A glycine, the one amino acid with no side chain, lies in a helix on the surface of a Pseudomonas anti-sigma factor antagonist. The site around it mixes hydrophobic residues with serines and charged groups, and an 89-residue minibinder faces it with its first and third helices. All structures and binding effects here are computed, and none has been measured.

Target sequence: MSPMTYFLNDALVVNLDGELDAKSVHDLRPCFEELADAGKSVVLDMSEVSFIDSSGIGAIVFLYKRLVARQFSVSVIGLRPQPRELFMMLRINKTIACHDNLKAFLGRQAHKVAV

Starting binder, our first lead: NDSKSRFRREATEQLAEFIERIEEVVVKYGLDEEEIEELRKSARKLYEFIHKKLKEEGNEEAADVLAGAYEIIDLNFDKLLKEKRKKKQ

Predicted starting complex, target first:
Amino acid sequence: MSPMTYFLNDALVVNLDGELDAKSVHDLRPCFEELADAGKSVVLDMSEVSFIDSSGIGAIVFLYKRLVARQFSVSVIGLRPQPRELFMMLRINKTIACHDNLKAFLGRQAHKVAV
Amino acid sequence: NDSKSRFRREATEQLAEFIERIEEVVVKYGLDEEEIEELRKSARKLYEFIHKKLKEEGNEEAADVLAGAYEIIDLNFDKLLKEKRKKKQ
């Protein structure tokens, strides 16, 4: 367990890579449990994630539900074609915010704040 | 491994179909918030029982697959409950 993470504004950005399946989710579980307790909103950068299955999506949903219960958010950026297809198939994109990249995520936040 | 990849795609499609059928039942029979919550509680109890048994026999991969599917199904119940509450307002 050791995905690269960094702070950006009030959110914690988590860089995921490789394949998110049952095996890798098992290894990531301690990290996701720490994120659920961190008291910050999370951005999952999936631009280097080549494959995901329902186990990987379930882990993301687990994190989402834990953070939303504490009034924090989860956003996803950089979905490649295969992960994007599964997000849409399972209707995850209707609940969890998805953006093309970090710039798009930040642009959305700046629009909401700028008055 | 093409056969594993094809199997995982088919299982995901079956999960999506199951979620859709739950929604269809809720709509067709006009289930109210209490009935949807009871379905949600029943699904959680079944999941917890099966997950515990899989863990006890050391089948970690199957337990993780089931946990992922359960989280997605439960998110759909949460969505359905929120839609019912909004319609009452």

Edits are always to the binder, and each mutant is compared with the current lead.

Does I72V improve recognition of the target?

Prediction: No, recognition worsens. On the binder's third helix, I72 rests against target S54, I57, G58 and L90. Valine keeps I57 and picks up I92 but loses the others, suggesting it is too short to fill the space.

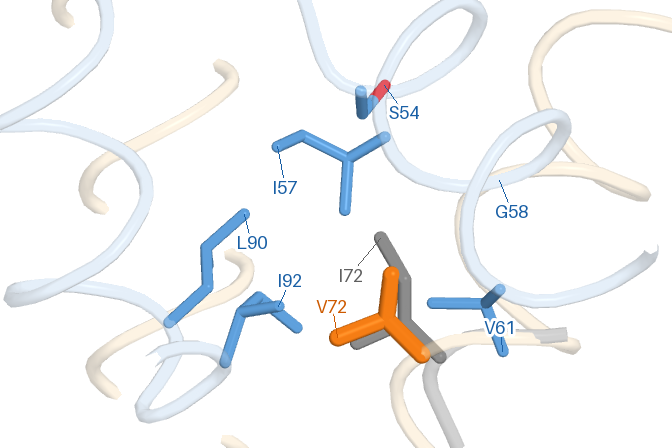
I72V near target S54, I57, G58, L90 and I92, with the old side chain gray, the new one orange and the target's residues blue. These views use one predicted model apiece and draw its polar contacts as dashes; the description keeps to bonds found in a majority of the models.

What does K79R do to binding?

Prediction: It strengthens binding greatly. Further along the third helix, K79 sits near the target's like-charged R91. Arginine stays near R91 and also lies against target K94. Its broad, flat end may add useful contact, though that hardly explains so large a gain among positive charges. This mutant becomes the current lead.

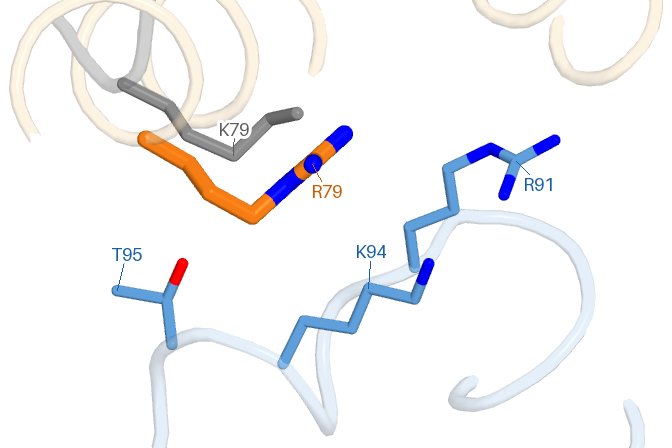
K79R beside target R91, K94 and T95.

Could A16I and F18L together boost affinity?

Prediction: Yes, they likely boost it. On the first helix, A16 touches only target M89, whereas isoleucine spans the hydrophobic L86, M89 and L90. Position 18 makes no steady contact before or after. Better hydrophobic coverage is a plausible reason, but neither edit is tested alone. Both carry forward.

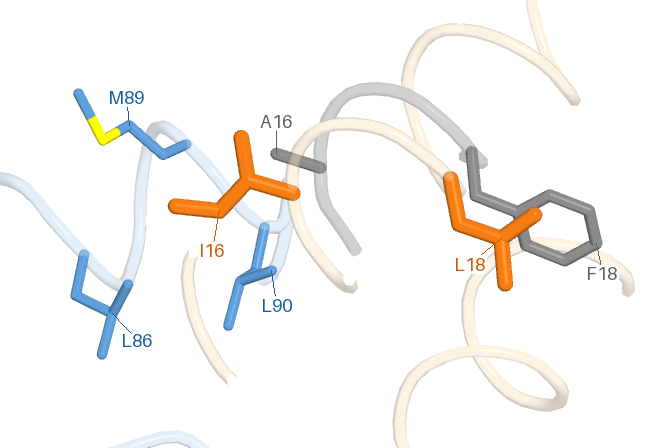
A16I and F18L, with target L86, M89 and L90.

Claim: the D64S, E71W mutant binds better than the current lead. Agree or disagree?

Prediction: Disagree; it binds worse. Both positions are on the third helix. Serine gives up D64's salt bridge to target R29. Tryptophan keeps E71's contacts with target G58, V61 and F62, but loses its salt bridge and backbone hydrogen bond to K65. Binder D78 now pairs with K65, apparently without making up the difference.

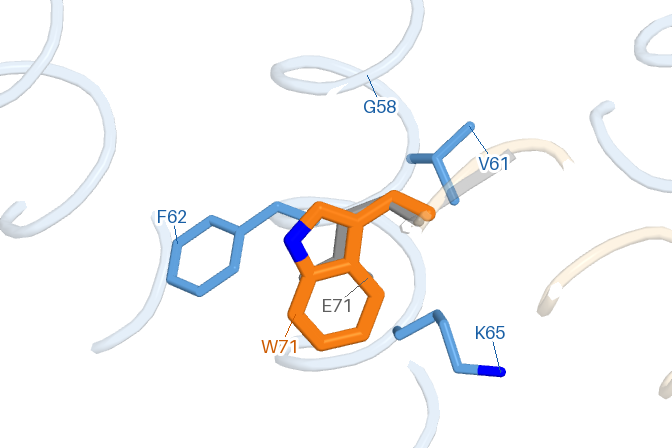
E71W against target G58, V61, F62 and K65.

Does E71R improve recognition?

Prediction: No, recognition worsens sharply. No reliable bound structure emerges, so the new contacts are unknown. Putting a positive charge where glutamate paired with target K65 probably turns attraction into repulsion.

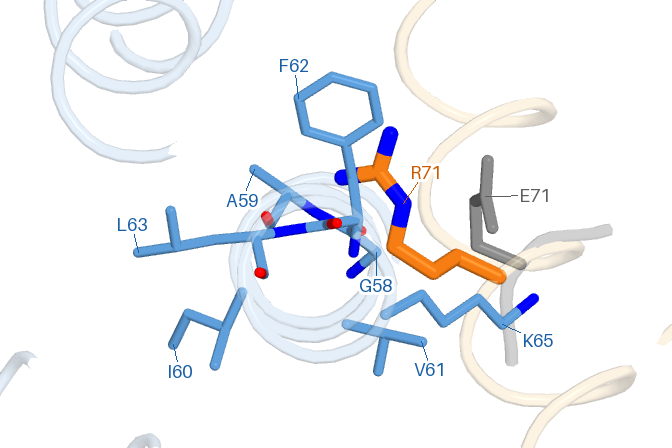
E71R laid onto the earlier design's pose, near target G58, V61, F62 and K65.

What does G68S do to binding?

Prediction: Nothing notable; binding holds steady. On the third helix, G68 only grazes target S54 and G58, and serine adds just a brush with S55. Some neighboring contacts fade, but a small side chain seems tolerable. The lead keeps its glycine.

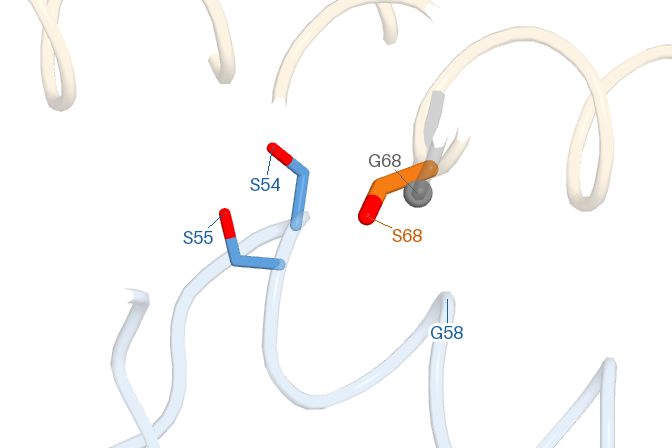
G68S facing target S54, S55 and G58.

Could I19V with I72Y raise affinity?

Prediction: No, the pair likely lowers it greatly. In the lead, first-helix I19 skims target L90 and R91, while I72 nestles among S54, I57, G58, L90 and I92. The mutant has no dependable pose, and this pair alone cannot tell us which edit is responsible.

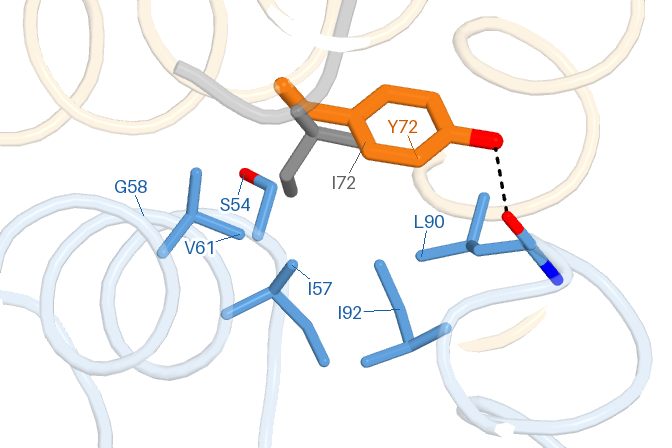
I72Y among target S54, I57, G58, V61, L90 and I92.

Claim: the R8Y, D64S mutant is a better binder. Agree or disagree?

Prediction: Disagree; it binds far worse. The lead's R8, on the first helix, lightly touches target D53, and D64 pairs with target R29. Both charges disappear, but with no trustworthy bound structure the cause stays open.

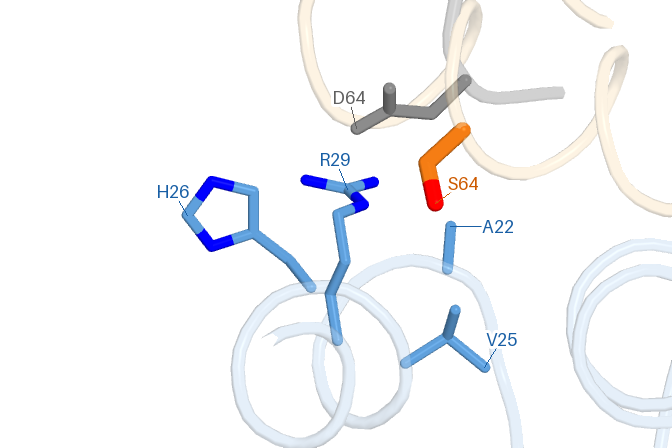
D64S laid onto the earlier design's pose, near target A22, V25, H26 and R29.

Does R79E help the binder recognize the target?

Prediction: No, recognition worsens. A negative charge might seem ideal beside target R91 and K94, yet glutamate forms no salt bridge with either. It trades arginine's contact with both for a hydrogen bond to target T95. Reach and shape may matter more here than charge.

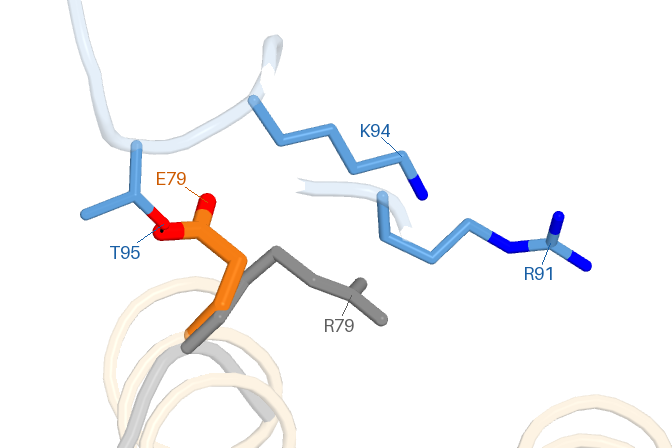
R79E beside target R91, K94 and T95.

What does I72Y do on its own?

Prediction: It weakens binding severely. Again the binder cannot be placed with confidence, so this edit could account for the I19V, I72Y result by itself. Tyrosine is probably too bulky for isoleucine's spot over target G58, which valine seems to underfill.

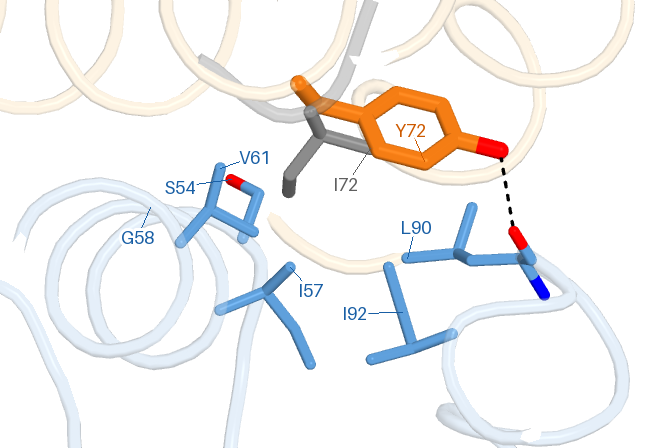
I72Y alone, with target S54, I57, G58, V61, L90 and I92.

Could L15F and L75F boost affinity?

Prediction: No, they likely reduce it sharply. On the first helix, F15 keeps leucine's contact with target L90 and adds S54. On the third, F75 keeps target V61, Y64 and T95, leaves K65, and reaches I92 and I96. Meanwhile binder I72 loses I92, hinting that the rings disturb the fit despite their new contacts.

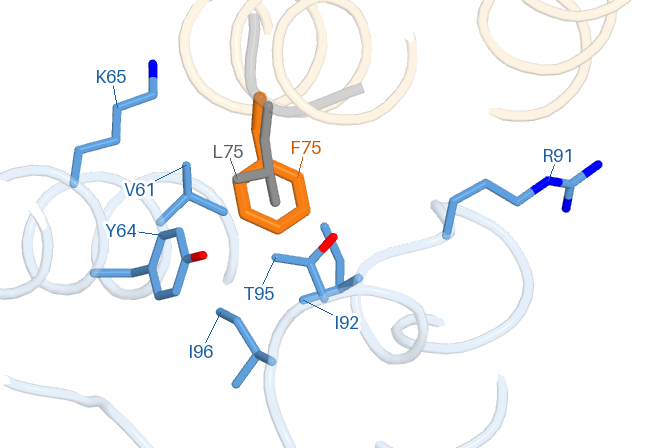
L75F among target V61, Y64, K65, I92, T95 and I96.

Claim: the T12G, L75Y mutant outbinds the current lead. Agree or disagree?

Prediction: Disagree; it binds much worse. First-helix T12 hydrogen-bonds to target S54 and touches L86; glycine does neither and tends to destabilize helices. Y75 makes hydrogen bonds to target I92, T95 and I96, but binder I72 again loses I92. Either edit could be costly.

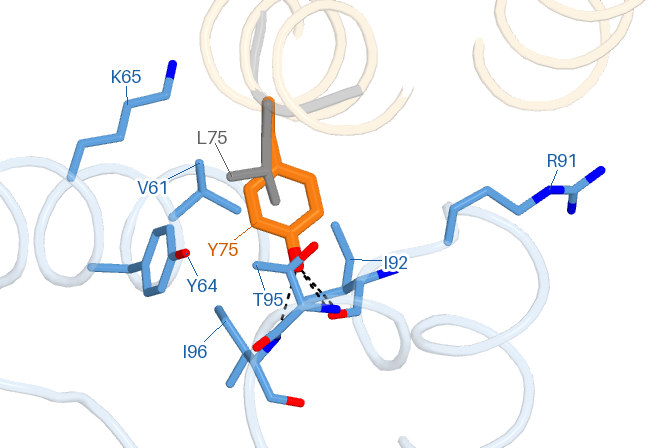
L75Y among target V61, Y64, K65, I92, T95 and I96.

Do L75T and R79H improve recognition?

Prediction: No, recognition falls steeply. Threonine retains target T95 but lets go of V61, Y64 and K65, while histidine retains K94 and loses R91. Together, the shorter side chains probably leave this end of the interface poorly filled.

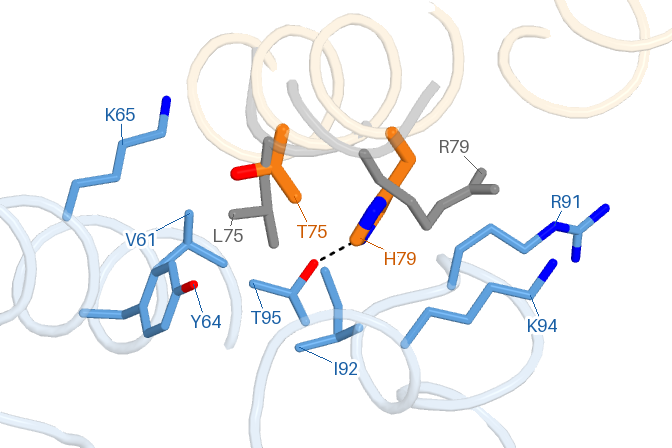
L75T and R79H, with target V61, Y64, K65, R91, K94 and T95.

What does L15H do to binding?

Prediction: It weakens binding. Histidine exchanges leucine's contact with target L90 for a hydrogen bond to S54. The polar bond apparently does not repay the lost hydrophobic contact.

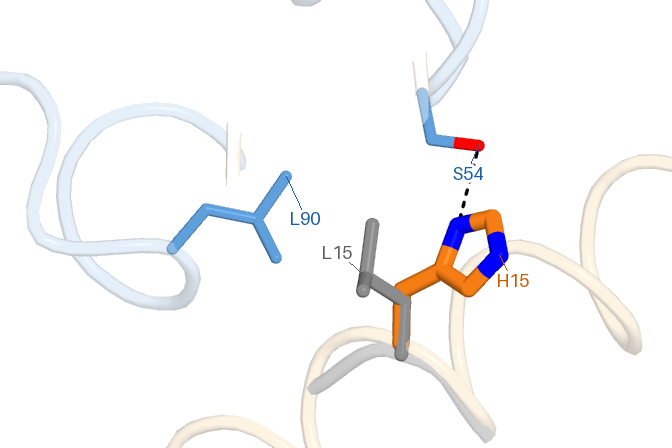
L15H near target S54 and L90.

Could T12Q with E23L increase affinity?

Prediction: Yes, the pair likely increases it. Glutamine keeps threonine's hydrogen bond to the target's S54 backbone and its contact with L86, but drops the other bond to S54. Further along the first helix, L23 still lies against target R91, without glutamate's salt bridge. Binder D64 also loses its pairing with target R29. These contacts do not explain the gain, and neither edit can take sole credit. This mutant is the new lead.

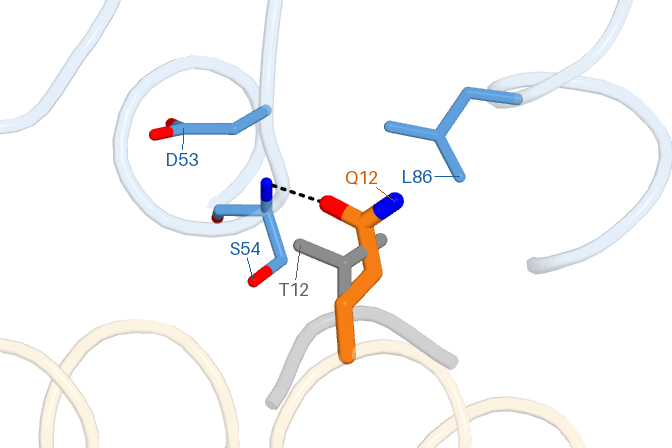
T12Q near target D53, S54 and L86.

Claim: the L15D mutant is a better binder. Agree or disagree?

Prediction: Disagree; it binds far worse. Aspartate abandons target L90 and only brushes S54, and binder Q12 loses its hydrogen bond to S54. Salt bridges appear elsewhere, but as with histidine, a polar group seems a poor substitute for leucine.

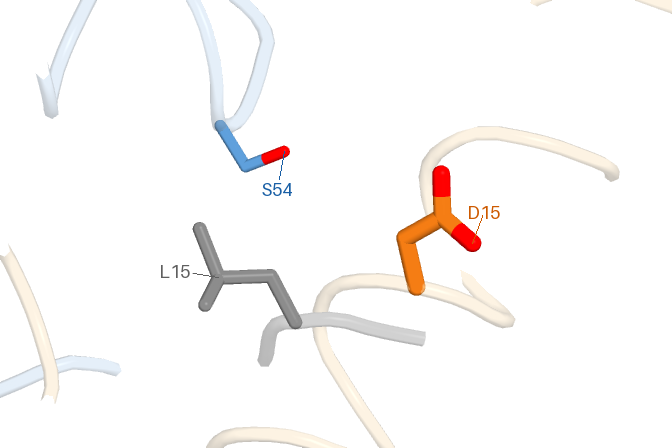
L15D near target S54, with the old binder laid onto the new pose.

Do R8V and A67E improve recognition?

Prediction: No; recognition is about the same. Valine settles against target D53, which arginine only grazed. On the third helix, A67 has no steady partner, while glutamate forms a salt bridge with target R29. These contacts may matter little, or the edits may offset each other. Neither is kept.

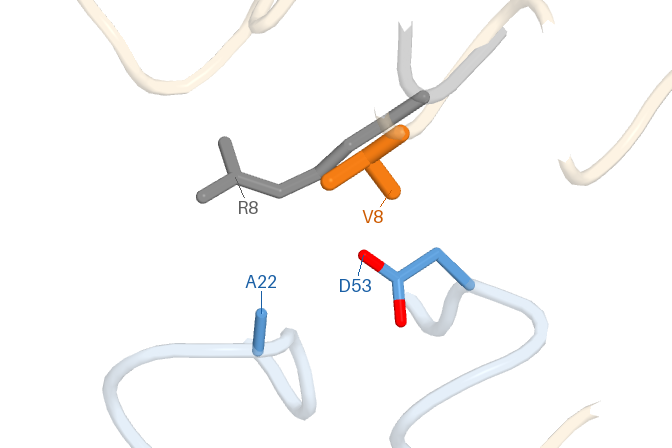
R8V near target A22 and D53.

The best design carries T12Q, A16I, F18L, E23L and K79R. It is predicted to bind far better than the start, with a confidently modelled interface.

Final sequence: NDSKSRFRREAQEQLIELIERILEVVVKYGLDEEEIEELRKSARKLYEFIHKKLKEEGNEEAADVLAGAYEIIDLNFDRLLKEKRKKKQ

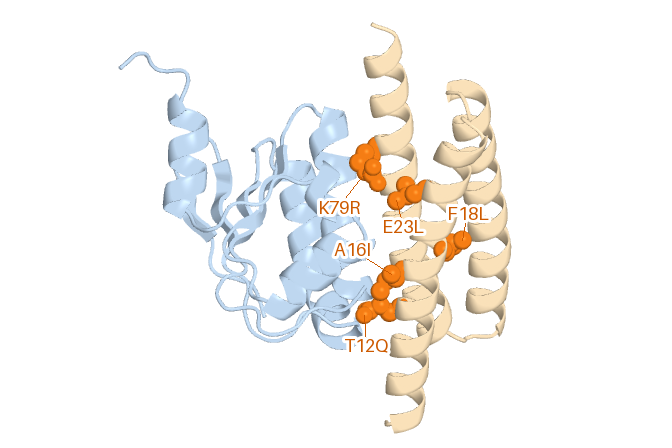
The final complex, with the target pale blue, the binder pale orange and the side chains that differ from the start as orange spheres.

So what does this target want? The predictions favor a center of medium-sized aliphatic side chains: binder L15 and I16 on the patch formed by target L86, M89 and L90, I72 over target I57 and G58, and L75 against target V61 and Y64. The evidence is most direct at 15 and 72, since 16 and 75 change only alongside other edits.

Around that center, they favor glutamate at binder 71 to pair with target K65, and arginine at 79 alongside target K94. Glutamine at 12, bonded to the target's S54 backbone, and leucine at 23, against target R91, are favored as a pair.

They disfavor polar residues at binder 15, valine or tyrosine at 72, a positive charge at 71 and glutamate at 79, and every mutant replacing L75 fares much worse. An extra hydrogen bond or salt bridge is no guarantee of stronger predicted binding, especially when the hydrophobic fit changes to make room for it.